# Substitutions in a nanobody against ribosomal protein uS7

The target is bacterial uS7, a protein of the small ribosomal subunit. Its site comprises a pair of strands, the last helix and the tail that follows it.

Target sequence: MPRKGHVRKRDSLLDTRFGNLAVTKFINKVMLDGKKSTAEKIVYEALDKAAEKLGVEPIEVFNKAMENVKPLVEVRSRRVGGATYQVPVEVAPARAQALAIRWIISYSRGKKGMPMNERLSREFIDAYKGEGSSIKKREDTHKMAEANRAFAHYRW

Starting nanobody sequence: DVQLVESGGGSVQAGGSLRLSCAASGRISDNFKLAWFRQAPGKEREFVVAIMLALGLKSYADSVKGRFTISVDNAKDTVYLQMNSLKPEDTAVYYCAAKENNYYGDDSPPYWGLGTQVTVSS

Here is the predicted structure of the unmutated complex.
């Protein structure tokens, strides 16, 4: 069950290794069947593997990969005068983070023939370098917004 | 609170050029949507151009497309409108507009400058 309380204690939800809210949200999105300790192990192993290959700290891998994948703009449907248009909008910081987490996890899960910690490690390495499927998704998202730039003023 | 000050208006012959500037107080480069509007005598204020700063996406009214160019100098918090091939029908008061990026909200009013007069004579 999602935790619902009358008192806001969000800081107690931080991951045990880095104390980082974004890493915590990432672990929660990897988690299956409520197995948080399993998801933590997978994510920490993936970051450690990526960090070793890149020659940097594990948290630096995570932070840079996340920033590289976050989209700046996307399109949203808007009805104007009986027609529907794809209108470019800036992506709010919380949504940009959620999209980056979603894309890294989903593209990692699409890899075959290896355990999840290796799938995530490869996606993290690619994203850190500005490459890979998650970066491609960001680029395609931006291209869609650019293709519809004529409609950007519909949000005025 | 944001204040907008336009400059660069004036009189020019048809076919001429003018460059409008809009200086903003405070930071407008990250969290604001920016636009130019104009109002001719006896007409409603009309959209001219907008820019979405995140990717520099620009949207022009059909009547000015190819003749007008919007740009932004982040270092000076200044918005420019380069107006080329001016026509008498471009005669209007030109307003700079800035609006907080509420991402998904629709109800925040824009901040408006006081306007600068552009007159294009035949």
């Amino acid at each position: 069950m999602p935790r619902k309380g009358h008192v806001r204690k969000r800081d107690s939800l931080l991951d045990t290794r880095f104390g980082n809210l974004a890493v915590t949200k990432f672990i929660n999105k990897v988690m299956l069947d409520g197995k948080k300790s399993t998801a933590e192990k997978i994510v920490y192993e993936a970051l450690d593997k990526a960090a070793e290959k890149l020659g940097v700290e594990p948290i630096e891998v995570f932070n840079k990969a996340m920033e590289n994948v976050k989209p700046l703009v996307e399109v949203r449907s808007r009805r104007v005068g009986g027609a529907t248009y794809q209108v470019p909008v800036e992506v709010a910081p919380a949504r940009a983070q959620a999209l980056a987490i979603r894309w890294i996890i989903s593209y990692s899960r699409g890899k075959k023939g290896m355990p999840m910690n290796e799938r995530l490690s490869r996606e993290f390495i690619d994203a850190y370098k500005g490459e890979g499927s998650s970066i491609k998704k960001r680029e395609d998202t931006h291209k869609m917004a650019e293709a519809n730039r004529a409609f950007a003023h519909y949000r005025w | 609170d944001v204040q907008l000050v336009e400059s660069g208006g004036g009189s020019v012959q048809a076919g001429g050029s003018l460059r409008l500037s809009c200086a903003a107080s405070g930071r407008i480069s990250d969290n604001f949507k920016l636009a130019w509007f104009r109002q001719a005598p006896g007409k409603e204020r009309e959209f001219v151009v907008a820019i979405m700063l995140a990717l520099g996406l620009k949207s022009y009214a059909d009547s000015v497309k190819g003749r007008f160019t919007i740009s932004v100098d982040n270092a000076k918090d200044t918005v420019y409108l380069q107006m080329n091939s001016l026509k008498p029908e471009d005669t209007a008061v030109y307003y700079c507009a800035a609006k907080e990026n509420n991402y998904y909200g629709d109800d925040s009013p824009p901040y408006w400058g006081l306007g600068t007069q552009v007159t294009v004579s035949s």

All structures and binding effects described here are computed, not measured. Numbering is sequential along each chain rather than by an antibody scheme.

Initially, binder Lys33, Ala35, Phe37, Ala50, Ala97, Lys99 and Pro110 surround the target's terminal Trp156. The binder's CDR2 loop spans the strands and helix, while CDR3 lies along target Glu90 to Pro93. Each trial modifies the running best, beginning with this design.

## Trial 1: Positions 52, 101 and 103

If the binder undergoes Met52 to Ile, Asn101 to Trp and Tyr103 to Ser, its complex is predicted to form far less readily. All three original residues touch target Glu90, and the tyrosine also covers Val91 to Pro93. Serine could hardly fill that space, but the variant cannot be placed reliably, so the cause is uncertain. The starting design stays.

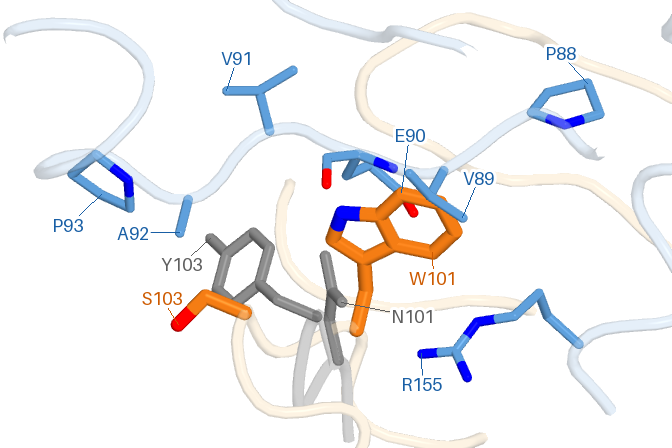
Tyr103 to Ser and Asn101 to Trp, overlaid on the earlier pose near target Glu90 and Pro93, with old side chains gray, new ones orange and target residues blue. In every panel, a dashed line is a polar contact in that particular model; the text goes by what most predictions agree on, which may be fewer bonds.

## Trial 2: Positions 33, 34 and 50

The variant with Lys33 to Arg, Leu34 to Phe and Ala50 to Val is a stronger predicted binder than the running best. Arginine's broad, charged tip adds a salt bridge to target Glu90 and hydrogen bonds to the backbone of Pro88, Ala152 and Arg155. Valine keeps alanine's contact with target Trp156 and also reaches Ala152 and His153. Binder Phe34 makes no steady contact, so the other two probably matter more. All three are carried forward.

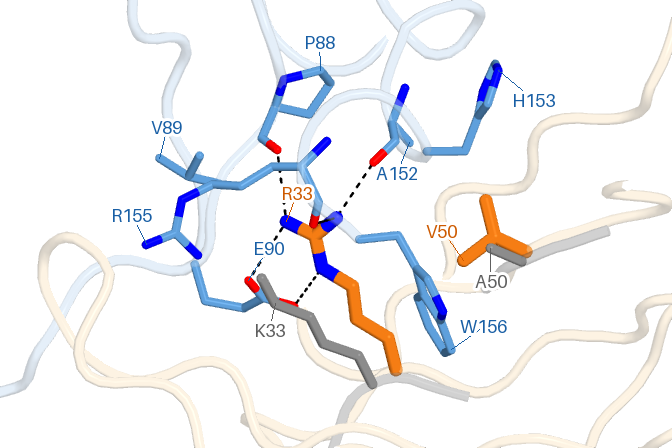
Lys33 to Arg and Ala50 to Val, with target Glu90, Ala152, His153 and Trp156.

## Trial 3: Positions 55, 57 and 103

For Leu55 to Ser, Leu57 to Phe and Tyr103 to Ile, the prediction is that binding is sharply down. Serine trades leucine's packing against target Val73 and His142 for hydrogen bonds to Glu90. Phenylalanine reaches target Val73, and isoleucine meets Val89 instead of Ala92. Binder Arg33 loses its salt bridge, which may outweigh the new contacts. None is kept.

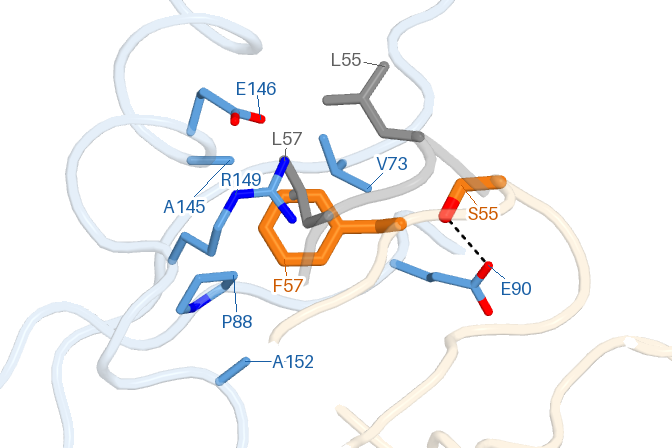
Leu57 to Phe and Leu55 to Ser, with target Val73, Glu90 and Arg149.

## Trial 4: Positions 33, 50 and 57

Together, Arg33 to Val, Val50 to Ile and Leu57 to Trp are expected to weaken binding. Valine cannot reproduce arginine's salt bridge or hydrogen bonds, and isoleucine loses touch with target His153. Tryptophan gains target Val73 and Arg149, apparently too little compensation. The running best stands.

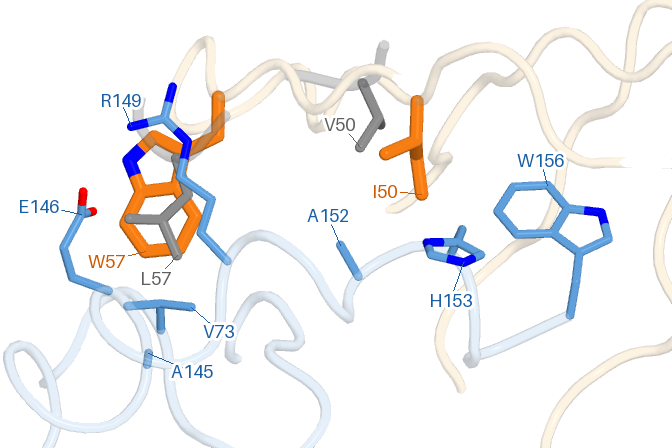
Leu57 to Trp and Val50 to Ile, with target Val73, Arg149, His153 and Trp156.

## Trial 5: Positions 52, 54 and 103

For this binder, combining Met52 to Ile, Ala54 to Tyr and Tyr103 to Leu greatly hinders predicted binding. Beforehand, methionine lies along target Pro88 to Glu90, alanine grazes Leu72, and tyrosine rests on Ala92. The variant has no dependable pose, so contacts cannot explain the result. It is discarded.

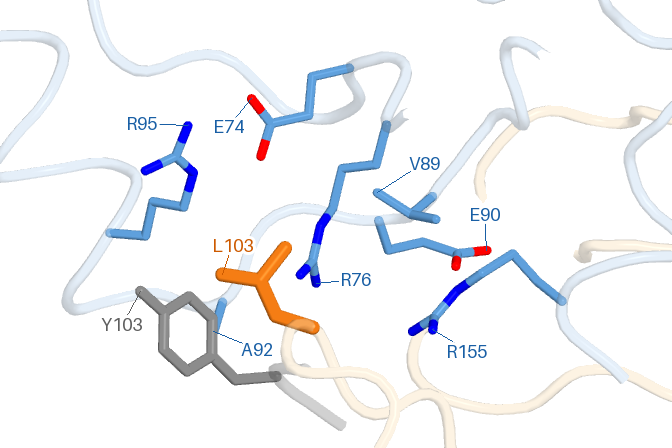
Tyr103 to Leu, with target Glu90, Ala92 and Arg155.

## Trial 6: Positions 33, 99 and 104

The variant with Arg33 to Asn, Lys99 to Tyr and Tyr104 to Asn shows greatly reduced computed binding. The nanobody sits differently: its residue 99 leaves target Trp156 for Met144 and Asn148, and both asparagines merely brush the target. Losing two long, positive side chains beside the tail plausibly undoes the original fit. Nothing is retained.

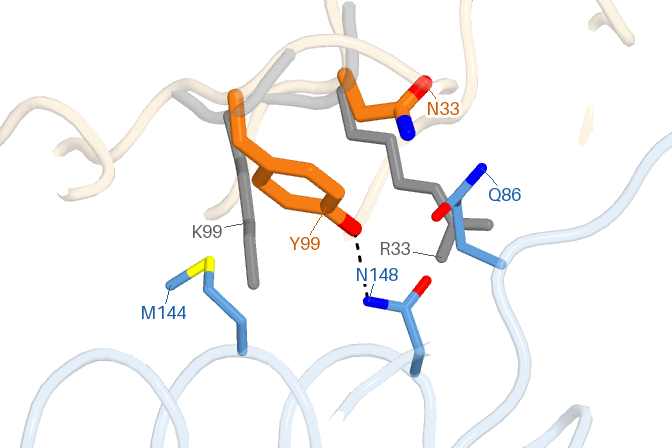
Arg33 to Asn and Lys99 to Tyr, with the old binder overlaid on the new pose near target Gln86, Met144 and Asn148.

## Trial 7: Positions 52, 55 and 107

With Met52 to Phe, Leu55 to Tyr and Asp107 to Leu, the complex is predicted to form about as readily. Phenylalanine preserves the strand packing and adds target Ala152, while tyrosine hydrogen-bonds to Glu146. However, the aspartate's salt bridge to target Arg155 disappears, as do two hydrogen bonds from binder Arg33. Gains and losses may cancel, and the running best is unchanged.

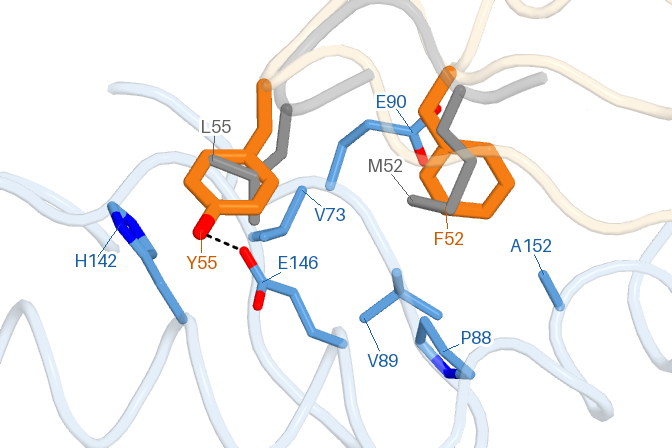
Met52 to Phe and Leu55 to Tyr, with target Pro88, Glu146 and Ala152.

## Trial 8: Positions 97, 104 and 107

The variant with Ala97 to Ser, Tyr104 to Asp and Asp107 to Glu is modelled as a far stronger binder. Serine still fits against target Trp156, and its hydroxyl adds a hydrogen bond to it. Neither new acidic residue contacts the target steadily, so the salt bridge to target Arg155 is lost. Meanwhile, binder residues 57 to 59 engage target Arg149. The serine's bond is a plausible cause, although its effect is not isolated. All three substitutions are carried forward.

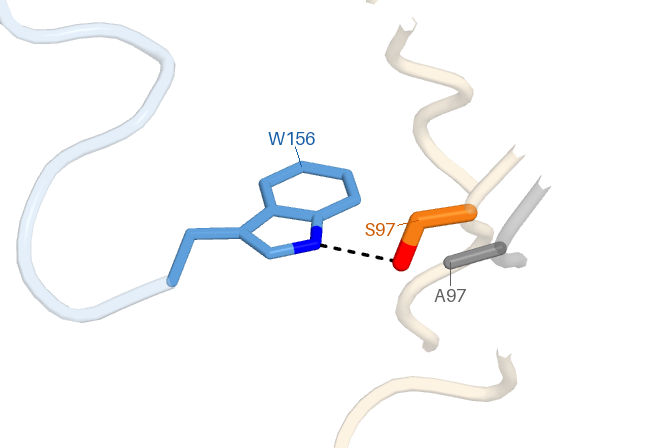
Ala97 to Ser, with target Trp156.

## Trial 9: Positions 55, 57 and 58

For Leu55 to Tyr, Leu57 to Met and Lys58 to Glu, predicted binding is down. Tyrosine again bonds to target Glu146, and the new methionine exchanges Ala145 for Pro88. Glutamate keeps the main-chain bond to target Arg149. Binder Met52, however, loses target Val73 and Ala152, which may explain the decline. The set is dropped.

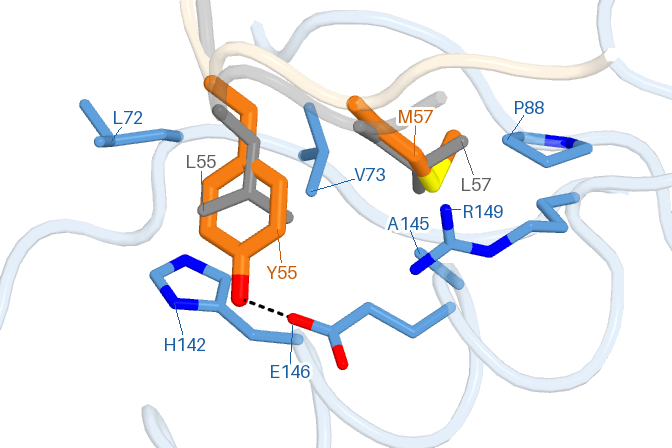
Leu55 to Tyr and Leu57 to Met, with target Val73, Glu146 and Arg149.

## Trial 10: Positions 55, 97 and 103

Leu55 to Arg, Ser97 to Thr and Tyr103 to Met are together expected to weaken binding. Arginine forms a salt bridge with target Glu146 but approaches the like-charged Arg138. Threonine preserves the bond to target Trp156. Methionine gives up nearly all of tyrosine's packing along target Glu90 to Pro93, a likely cost. The running best stays.

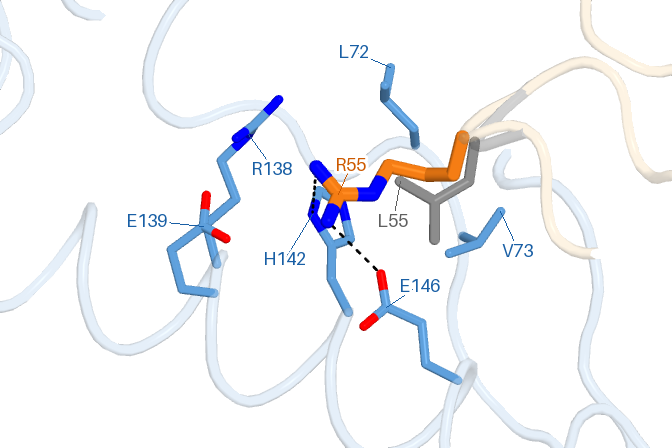
Leu55 to Arg, with target Arg138, His142 and Glu146.

## Trial 11: Positions 52, 54 and 101

In this binder, Met52 to Phe, Ala54 to Tyr and Asn101 to Lys greatly hinder modelled binding. Phenylalanine lacks methionine's contacts with target Val73 and Val89, tyrosine leans on Leu72, and lysine touches Glu90 without asparagine's hydrogen bond. Binder Arg33 also loses two hydrogen bonds. Since phenylalanine is tolerated in trial 7, the other substitutions or the combination may be responsible. None is kept.

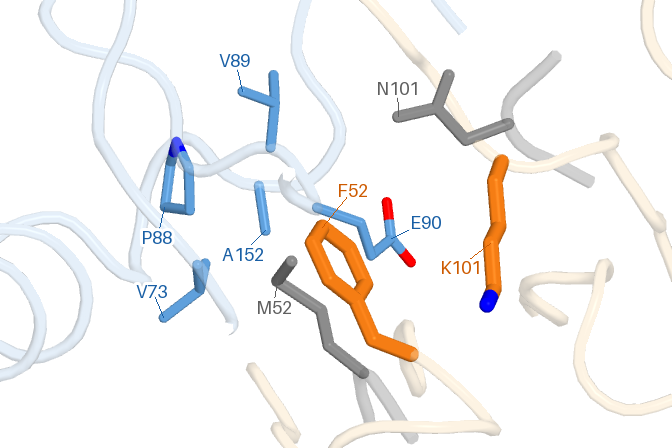
Met52 to Phe and Asn101 to Lys, with target Val73, Val89 and Glu90.

## Trial 12: Positions 34, 57 and 99

The variant with Phe34 to Gly, Leu57 to Val and Lys99 to Tyr shows much lower predicted binding. The shorter valine no longer reaches target Ala145, whereas tyrosine keeps lysine's contacts with Arg155 and Trp156. These modest changes do not fully explain the drop; glycine may loosen the nanobody's core. The variant is set aside.

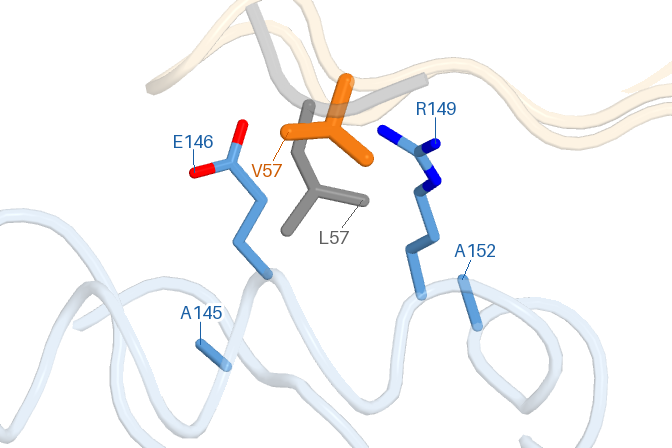
Leu57 to Val, with target Ala145, Glu146 and Arg149.

## Trial 13: Positions 32, 33 and 35

If the binder undergoes Phe32 to Val, Arg33 to Val and Ala35 to Leu, its complex is expected to form far less readily. Binder position 32 remains peripheral, but arginine's salt bridge and hydrogen bonds vanish. Leucine, like alanine, touches target Trp156, while binder Val50 loses that contact, suggesting crowding. The running best holds.

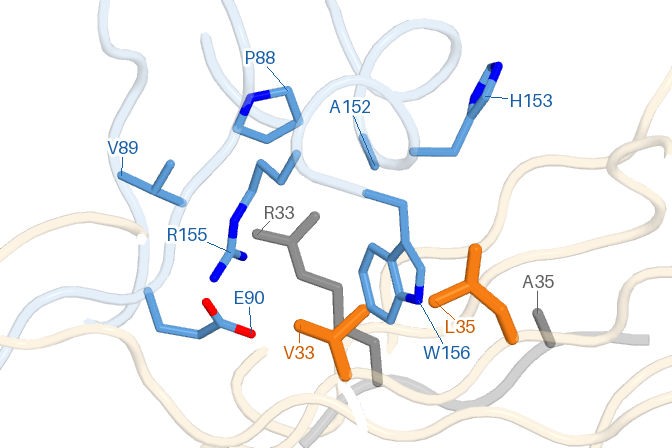
Arg33 to Val and Ala35 to Leu, with target Glu90, Ala152 and Trp156.

## Trial 14: Positions 50, 59 and 103

The variant with Val50 to Thr, Ser59 to Glu and Tyr103 to Ala is a far weaker predicted binder. Polar threonine only skims the tail where valine packed, and alanine vacates most of tyrosine's surface. Glutamate gains a salt bridge to target Arg149, which seemingly cannot repay the lost packing. Nothing is carried forward.

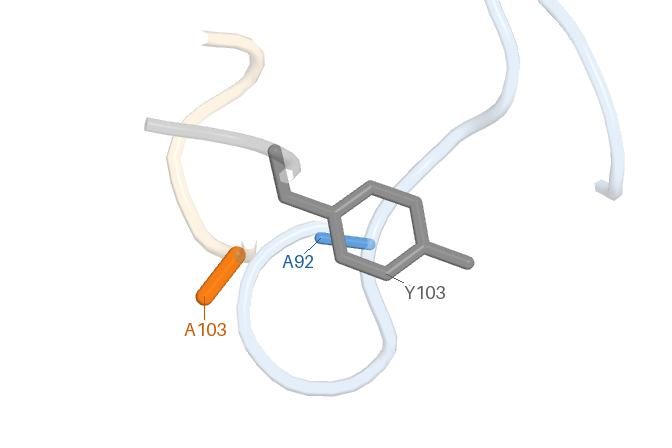
Tyr103 to Ala near target Ala92, with the old binder overlaid on the new pose.

## Trial 15: Positions 52, 97 and 101

For Met52 to Ile, Ser97 to Ala and Asn101 to Trp, computed binding is sharply down. Branched isoleucine retains only target Pro88 and Glu90 from methionine's wider patch. Alanine removes the hydrogen bond to target Trp156, and tryptophan replaces the one to Glu90 with packing. Each loss may contribute, and the set is rejected.

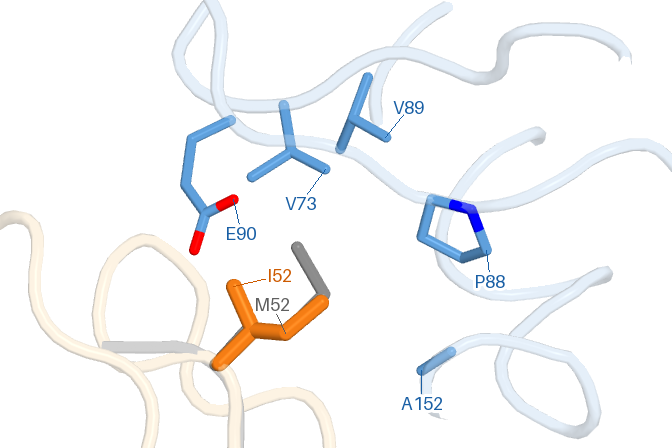
Met52 to Ile, with target Val73, Pro88, Glu90 and Ala152.

## Trial 16: Positions 33, 58 and 99

Arg33 to Val, Lys58 to Gln and Lys99 to Glu are expected to weaken binding greatly. All three original residues hydrogen-bond to the target. Removing positive charge near target Glu90 and the chain's end could be unfavorable, but without a trustworthy pose this is conjecture. The running best remains.

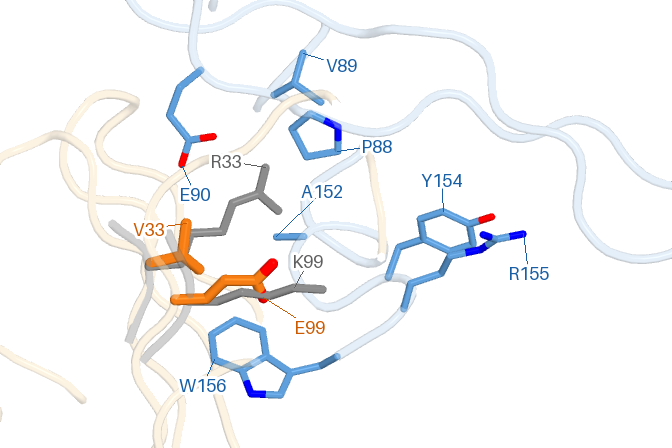
Arg33 to Val and Lys99 to Glu, overlaid on the earlier pose near target Glu90, Arg155 and Trp156.

## What the predictions favor

The overall best is the trial 8 design, predicted to bind far better than the start. It carries Arg33, Phe34, Val50, Ser97, Asp104 and Glu107.

Final sequence: DVQLVESGGGSVQAGGSLRLSCAASGRISDNFRFAWFRQAPGKEREFVVVIMLALGLKSYADSVKGRFTISVDNAKDTVYLQMNSLKPEDTAVYYCSAKENNYDGDESPPYWGLGTQVTVSS

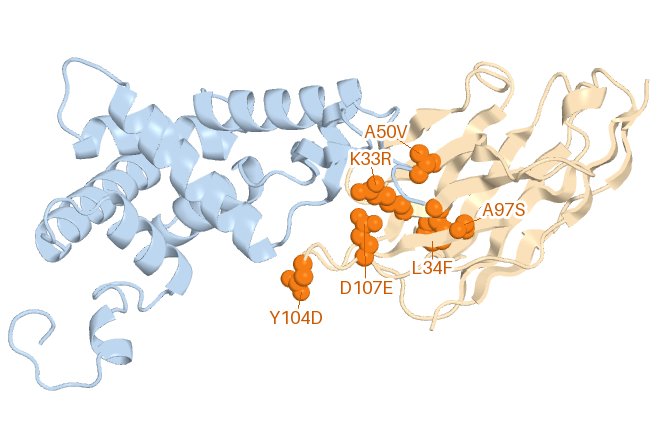
The final complex, with the target pale blue, the binder pale orange and side chains that differ from the start as orange spheres.

Because the substitutions come in groups, individual preferences are inferences. The predictions favor a snug pocket for target Trp156, including the binder's small Ala35, nonpolar Val50, hydrogen-bonding Ser97 and long Lys99. Around target Glu90, they favor binder Arg33 for charge pairing and bonds to the nearby backbone, Asn101 for a hydrogen bond, and Tyr103 for broad aromatic packing. Hydrophobic binder Met52, Leu55 and Leu57 cover the strands and helix, with aromatics at 52 and 55 tolerated in one combination.

The predictions argue against shortening binder Arg33, removing the ring of Tyr103, placing isoleucine at 52 or crowding the pocket. They also disfavor gaining a peripheral salt bridge while giving up central packing.